Designing a minibinder against 1-phosphofructokinase

The target is 1-phosphofructokinase from Bacillota.

Target sequence: MIYSVTLNPSIDYVIELPELELGAVNRLTHAVKLPGGKGINVSRILQTLGLPTTAWGFLGGFTGTFIQDRLDAIDMPCDFTKTAGDTRINVKLKAASETELNASGPTIDAAEIAALQKQIRQT

Starting binder sequence: MSEEPYYKKRNEDGKRYWRIYKDEDGDSLVPIFDSKTKDKEDVEIIKKIYEEFPNKNIFIIDDDEN

Here is the predicted structure of the unmutated complex.
């Protein structure tokens, strides 16, 4: 079995406009929310290749539920550790150039870390 | 991690690389990879490891804060 363990997943908020005007109200021409995290992305690609994979890691709050629902919709086997802190949102701004605004993510407490470590040890 | 890595590949910047260790029981492989490598290239490496060790559990740790 191939397990991905994504320690700091994100919602990737991918937004587009022709030119960004700092200090002004801007109108987006396109916006989409996607599950983010390299571990999650690797499991998604493995699944398309027909390889056995399961996604683990930390998810929390309504943003974490969004990611879980998207993974369930593609029948991704997963067993995330729930966290008290909300899963971060990262912004990927596509304008005249591409800019990324990445959040730090939630604090993960000792009990949450221990739960994931136990899951790995018992598998 | 006290032993020589079983498999080693440099990332695109040449400063970091994947390390794969056989666990003490030989039952699990734990690759560590950098978010700066392309997902498709990383999957190709994982596929080769899976084909070589189909009865092992493979843990892909994504600890990138970026």
């Amino acid at each position: 079995m191939i397990y991905s363990v994504t320690l700091n997943p994100s919602i990737d908020y991918v937004i587009e406009l022709p030119e960004l005007e700092l200090g002004a109200v801007n109108r987006l021409t396109h916006a989409v929310k996607l599950p983010g995290g390299k571990g999650i992305n690797v499991s998604r690609i493995l699944q398309t290749l027909g390889l056995p994979t399961t996604a683990w890691g930390f998810l929390g709050g309504f943003t974490g539920t969004f990611i879980q629902d998207r993974l369930d919709a593609i029948d991704m086997p997963c067993d995330f550790t729930k966290t008290a802190g909300d899963t971060r949102i990262n912004v990927k701004l596509k304008a005249a150039s591409e800019t990324e605004l990445n959040a730090s993510g939630p604090t993960i407490d000792a009990a949450e870390i221990a739960a994931l470590q136990k899951q790995i040890r018992q598998t | 991690m006290s032993e020589e890595p079983y498999y080693k590949k440099r990332n695109e910047d040449g400063k970091r690389y994947w390390r794969i260790y056989k666990d003490e029981d030989g039952d699990s492989l734990v690759p560590i990879f950098d978010s700066k490598t392309k997902d498709k290239e990383d999957v190709e490496i994982i596929k080769k490891i899976y084909e070589e060790f189909p009865n092992k559990n493979i843990f892909i740790i994504d600890d990138d804060e970026n």

All structures and binding effects here are inferred by computation, and none is measured.

1. How does substituting V to F at position 30, in the binder's third strand, alter the interaction? It is predicted to enhance it. Valine has no lasting contact with the target, whereas the larger ring reaches the target's I120, probably burying more nonpolar surface. This candidate becomes the incumbent, the best design so far.

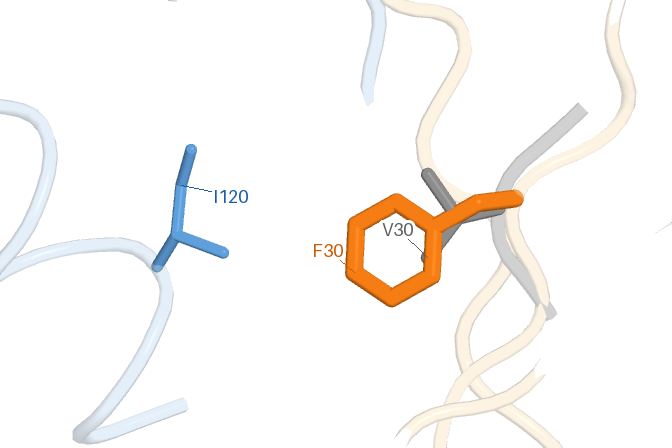
V to F at position 30 beside the target's I120, with the old side chain gray, the new one orange and target residues blue. Dashes in these pictures mark polar contacts in a single prediction; the text goes by what most predictions agree on, which may be fewer bonds.

2. Would F to I at position 59, in the fourth strand, make binding worse or better? Neither, by prediction. Phenylalanine lies against the target's Y3, W56, I120 and T123, while isoleucine keeps only Y3. New packing by the binder's N57 and I61 may compensate. The incumbent stays.

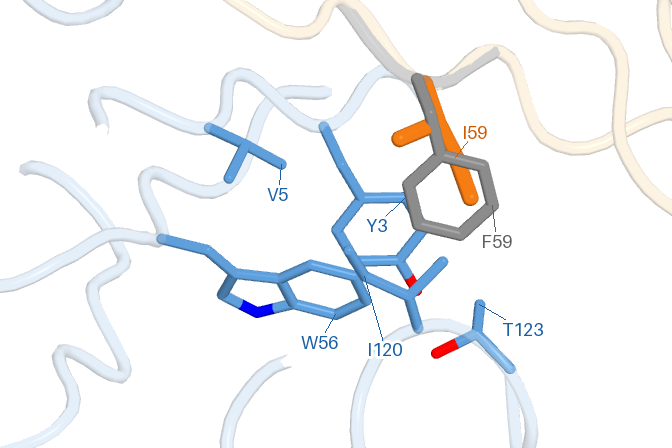
F to I at position 59, with target residues Y3, W56, I120 and T123.

3. Would Y to R at position 50, I to L at 58 and D to E at 63 be expected to raise or lower binding? Lower it, most likely. In the binder's first helix, tyrosine covers the target's I2, L51 and P52, but arginine only grazes M1 and I2. Loop residue 63 loosens from the target's L7, while strand residue 58 keeps its contacts. Uncovering the nonpolar patch is a plausible cause, though not isolated. The incumbent stays.

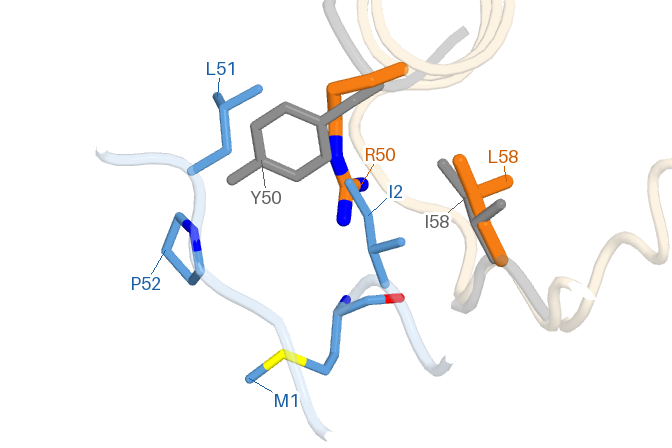
I to L at 58 and Y to R at 50, with target residues M1, I2, L51 and P52.

4. How is the favourability of binding affected by D to E at position 39, V to K at 43 and Y to F at 50, all in that helix? The predicted favourability drops sharply. No reliable bound arrangement emerges, and the candidate is dropped. The incumbent's V43 nestles against the target's V42, I45 and L46, where a charge could be costly, but the other substitutions may contribute.

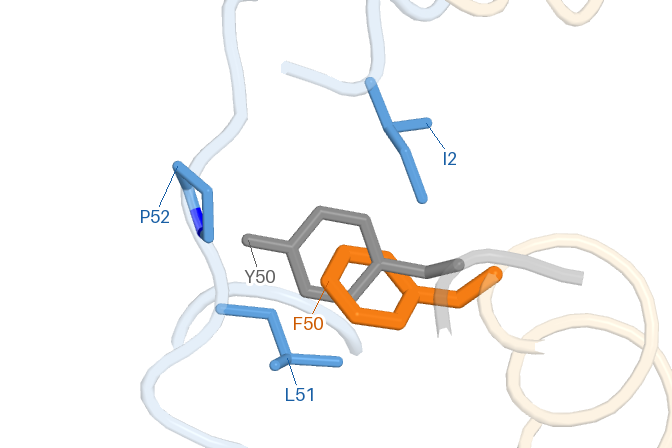
Y to F at position 50, with target residues I2, L51 and P52.

5. How do V to F at position 43 and I to F at 46 alter the interaction? It is predicted to be greatly diminished. The original helix residues together cover the target's I2, V42, I45 and L46. With the rings, the binder cannot be placed reliably, perhaps because they crowd this surface. Neither is kept.

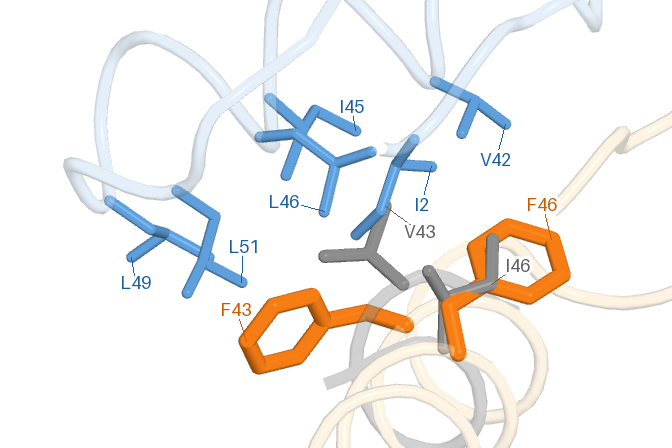
V to F at 43 and I to F at 46, with target residues I2, V42, I45 and L46.

6. Would D to Y at position 42, I to R at 46 and F to M at 59 make binding worse or better? Much worse, as modelled. The binding geometry becomes uncertain. Tyrosine cannot replace the helix aspartate's salt bridge to the target's K38, and arginine brings charge to a nonpolar site, though neither can be blamed alone. The incumbent stays.

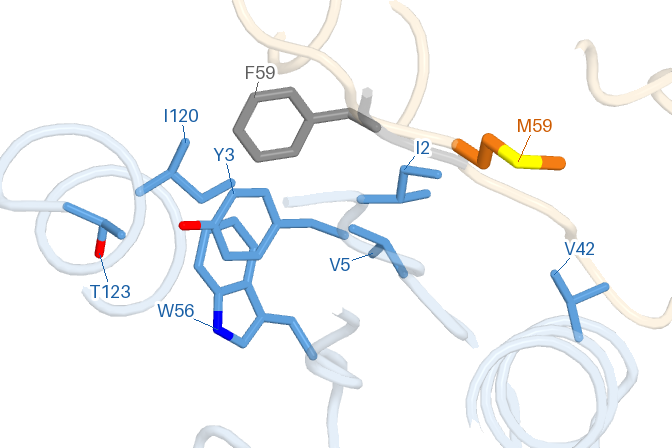
F to M at position 59, with target residues Y3, W56, I120 and T123.

7. Would V to M at position 43 and I to V at 58 be expected to raise or lower binding? Lower it greatly, most likely. Both positions keep their partners, yet the binder's T37 and D39 lose their polar links to the target's K38, and D39 also lets go of N41. Altered packing may shift the helix. The incumbent stays.

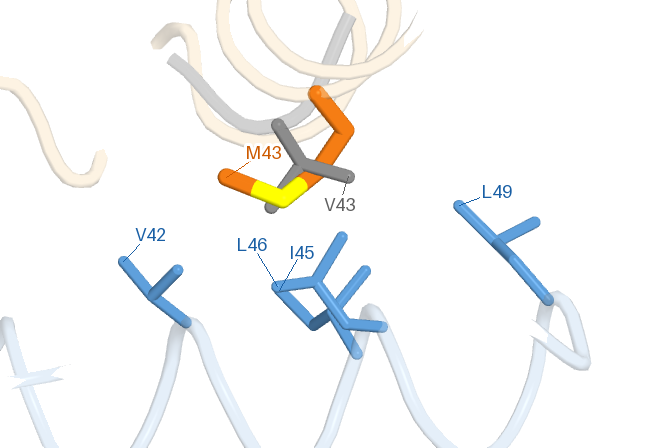
V to M at position 43, with target residues V42, I45 and L46.

8. How is favourability affected by I to F at position 58 and I to W at 60, both in the fourth strand? It falls steeply in the prediction. The strand's backbone still pairs with the target's M1, Y3 and V5, and tryptophan adds packing against V42. These contacts do not explain the loss. The candidate is discarded.

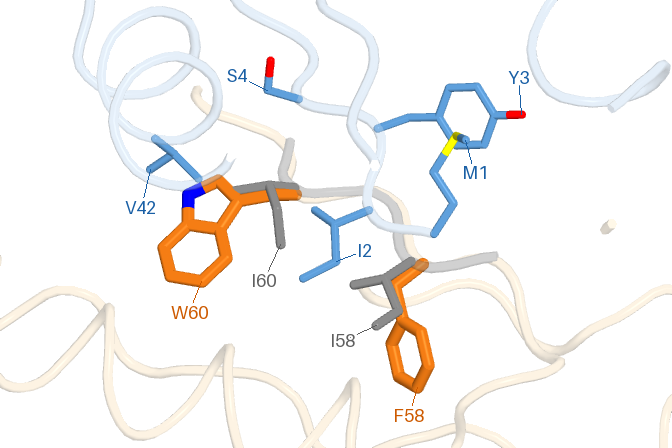
I to W at 60 and I to F at 58, with target residues M1, I2, Y3 and V42.

9. How do D to P at position 39, D to S at 42 and K to L at 47, all helical, alter the interaction? The modelled interaction is greatly diminished. No dependable complex results. Both aspartates form salt bridges with the target's K38 in the incumbent, so removing their charges is a likely contributor. The incumbent stays.

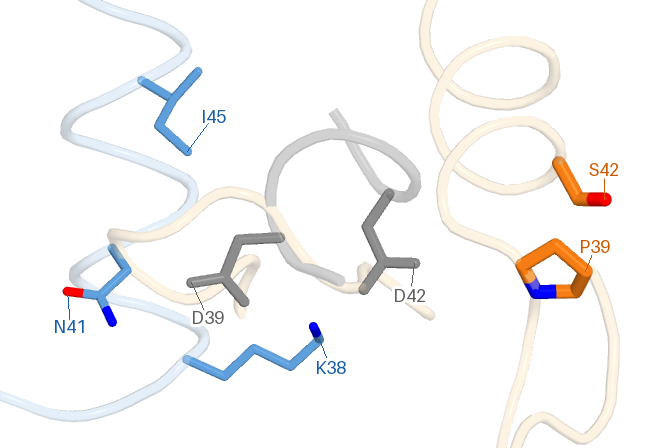
D to P at 39 and D to S at 42, laid onto the incumbent's pose, with target residues K38 and N41.

10. Would F to L at position 30 and K to L at 47 make binding worse or better? The prediction is much worse. L47 meets the target's L51 as lysine does, but L30 no longer holds I120. The binder's D39 also loses the target's N41, and its V43 loses L46, so the damage may be shared. Neither substitution is kept.

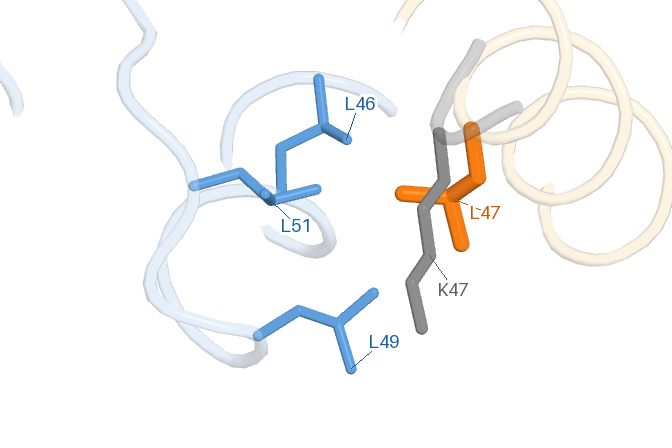
K to L at position 47, with target residues L46, L49 and L51.

11. Would K to L at position 56, I to M at 58 and F to L at 59 be expected to raise or lower binding? Lower it considerably, most likely. All lie in the strand that pairs with the target, and the binder's placement becomes doubtful. K56 only brushes the target's M1, making the more engaged 58 and 59 the likelier suspects. The incumbent stays.

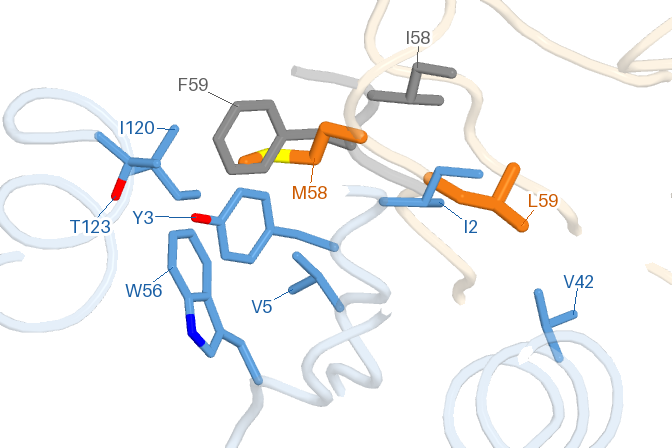
F to L at 59 and I to M at 58, with target residues I2, Y3, W56 and I120.

12. How is favourability affected by I to L at position 58 and I to S at 60? Its computed value goes far down. No trustworthy arrangement is found. Small, polar serine may poorly support the strand where it pairs with the target's Y3 and V5, though it is not tested alone. The incumbent stays.

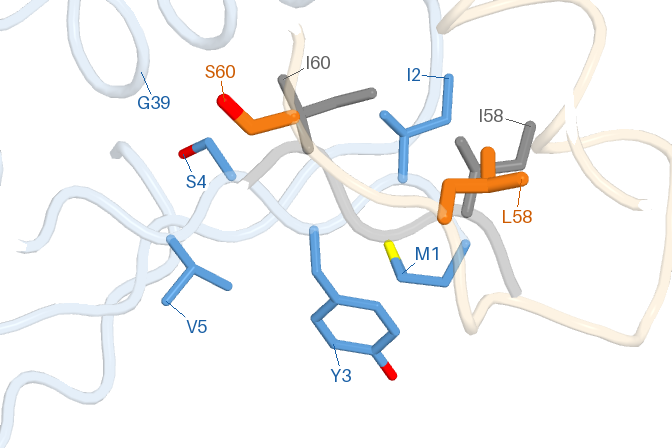
I to L at 58 and I to S at 60, laid onto the incumbent's pose, with target residues I2, Y3 and V5.

13. How do F to H at position 30, I to L at 58 and I to L at 60 alter the interaction? It is predicted to be diminished. Strand pairing survives and L60 touches the target's I2, but the more polar H30 gives up I120, and the binder's D62 stops packing against G39. This fits a role for phenylalanine at 30 without isolating it. The incumbent stays.

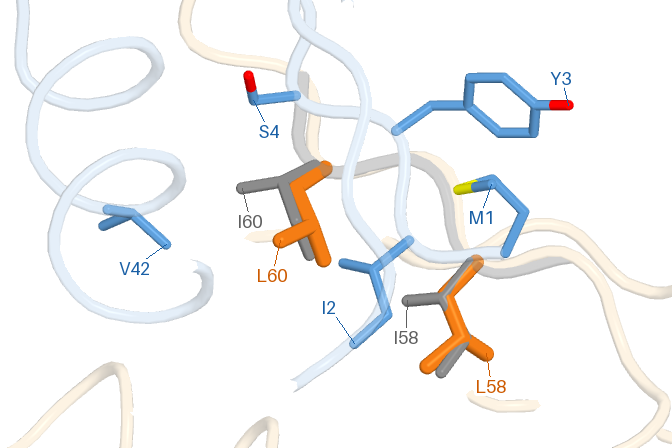
I to L at both 60 and 58, with target residues M1, I2 and Y3.

14. Would F to K at position 59 make binding worse or better? Far worse, by prediction. This substitution alone leaves no credible bound structure. Since isoleucine is tolerated, the patch around the target's Y3 and W56 seems to need nonpolar character more than a ring. F59 stays.

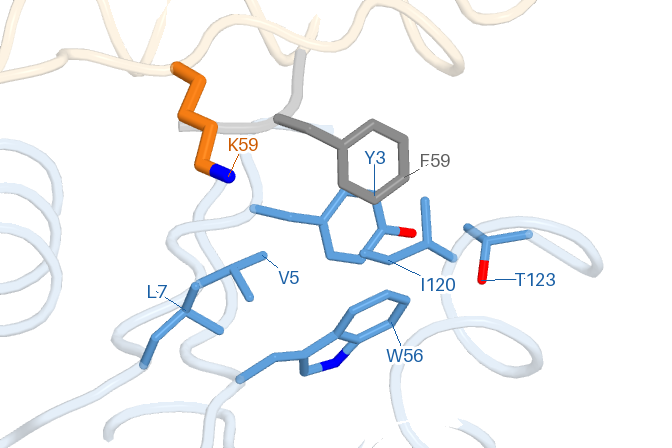
F to K at position 59, laid onto the incumbent's pose, with target residues Y3, W56, I120 and T123.

15. Would D to N at position 62 and N to T at 66 be expected to raise or lower binding? Neither; it would likely stay about the same. Strand residue 62 loses its hydrogen bonds to the target's K38 and G39 backbone, and some packing, but still pairs with V5 and L7. Terminal residue 66 keeps its backbone bond to the target's R88. Retained backbone bonding may explain the tolerance. The incumbent stays.

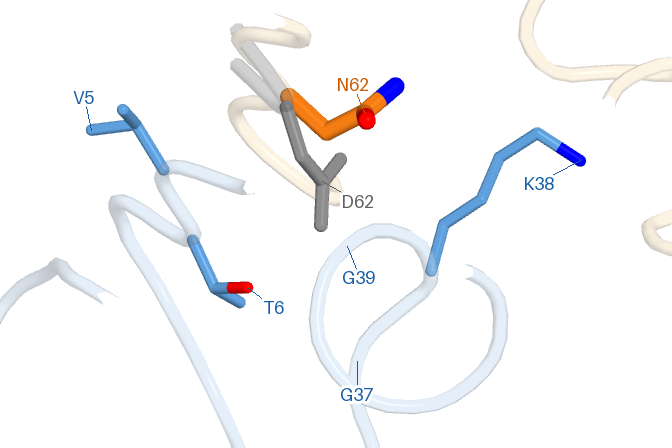
D to N at position 62, with target residues V5, T6, K38 and G39.

16. How is favourability affected by K to R at position 56, I to M at 60 and D to E at 64? It is predicted to be essentially unaffected. R56 remains peripheral, M60 reaches the target's K38 and V42, and loop residue E64 forms a salt bridge with R88. The binder's N66 loses its bond to R88, perhaps offsetting these gains. The incumbent stays.

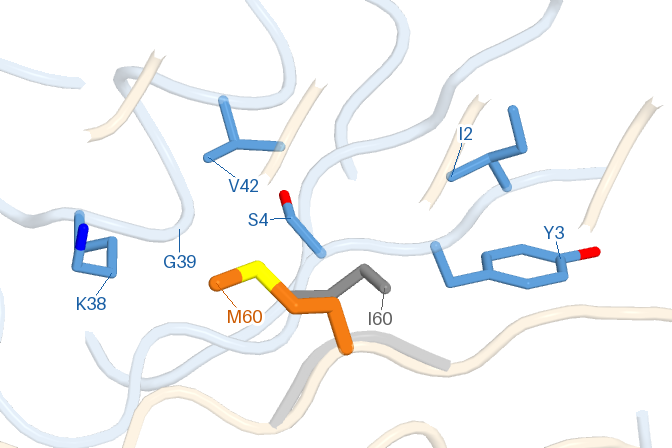
I to M at position 60, with target residues K38, G39 and V42.

17. How do K to R at loop position 38 and, in the helix, I to A at 46 and K to I at 47 alter the interaction? The predicted interaction is greatly diminished. Positions 38 and 47 keep their contacts, but alanine loses the target's I2 and L46, and the binder's V43 and I58 lose packing too. A gap in the nonpolar core is a reasonable inference. The incumbent stays.

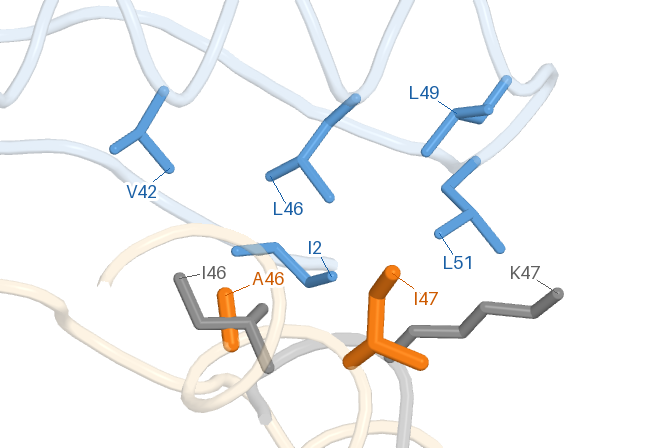
I to A at 46 and K to I at 47, with target residues I2, L46 and L51.

18. Would S to K at position 28 and I to F at 60 make binding worse or better? Better, as modelled. In the third strand, where serine has no stable contact, lysine lies along the target's I120 and R121 and hydrogen bonds to the backbone of R121 and T123. F60 keeps the strand pairing and adds packing against the target's K38, G39 and V42. Either or both may help, and both enter the new incumbent.

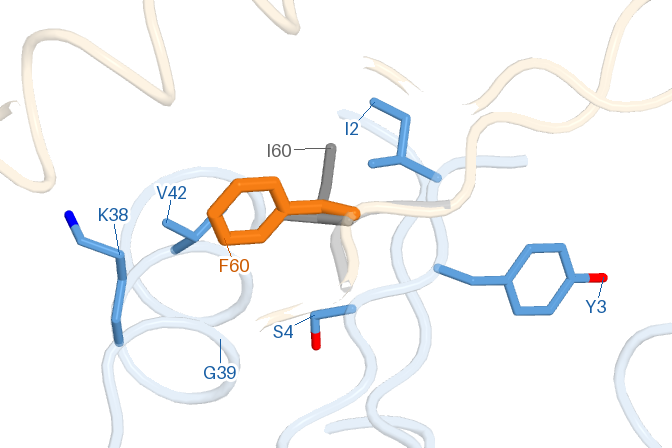
I to F at position 60, with target residues K38, G39 and V42.

19. Would the loop substitutions D to S at position 34, S to D at 35 and T to A at 37 be expected to raise or lower binding? Raise it, most likely. Positions 34 and 35 have no persistent target contact before or after, and A37 retains the backbone bond to the target's K38. The binder's D39 gains packing against N41, but the contacts explain little of the gain. All are carried forward.

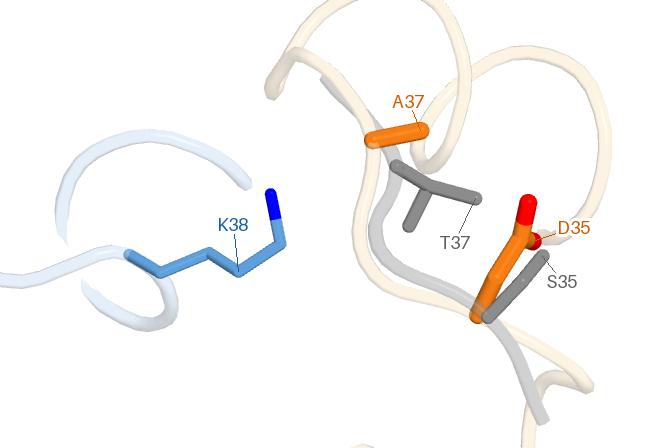
T to A at 37 and S to D at 35, with the target's K38.

Candidate 19 is the best overall. It combines the substitutions of candidates 1, 18 and 19, has a confidently modelled interface, and is predicted to bind far better than the start.

Final binder sequence: MSEEPYYKKRNEDGKRYWRIYKDEDGDKLFPIFSDKAKDKEDVEIIKKIYEEFPNKNIFFIDDDEN

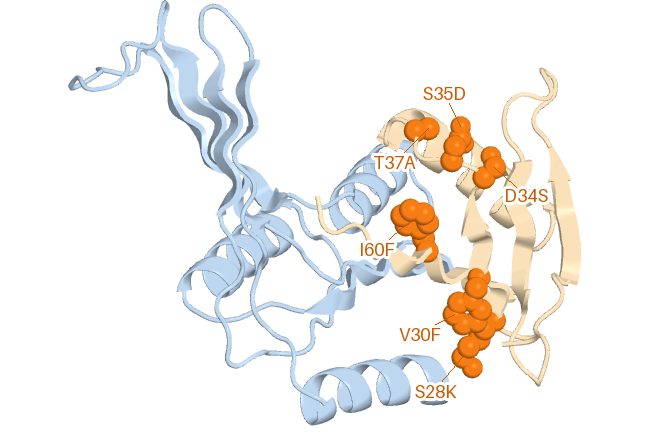
The final complex, with the target pale blue, the binder pale orange and side chains that differ from the start as orange spheres.

What, then, does this target want? The predictions favor a binder strand whose residues 58, 60 and 62 pair with the backbone of the target's M1, Y3, V5 and L7. Along it, they favor isoleucine at 58, a nonpolar side chain at 59 facing Y3, and phenylalanine at 60 reaching toward V42. On the binder's helix, they favor V43, I46 and Y50 covering the target's nonpolar face from I2 and V42 to L51, with aspartates at 39 and 42 meeting its K38. Around the target's I120, they favor phenylalanine at 30 and, less certainly, lysine at 28.

The predictions disfavor lysine at 59. On weaker evidence from combined substitutions, they also disfavor positive charge at 43, 46 or 50, enlarging 43 and 46, shrinking 46 or 60 to a very small residue, replacing F30, and removing the helix's acidic pair.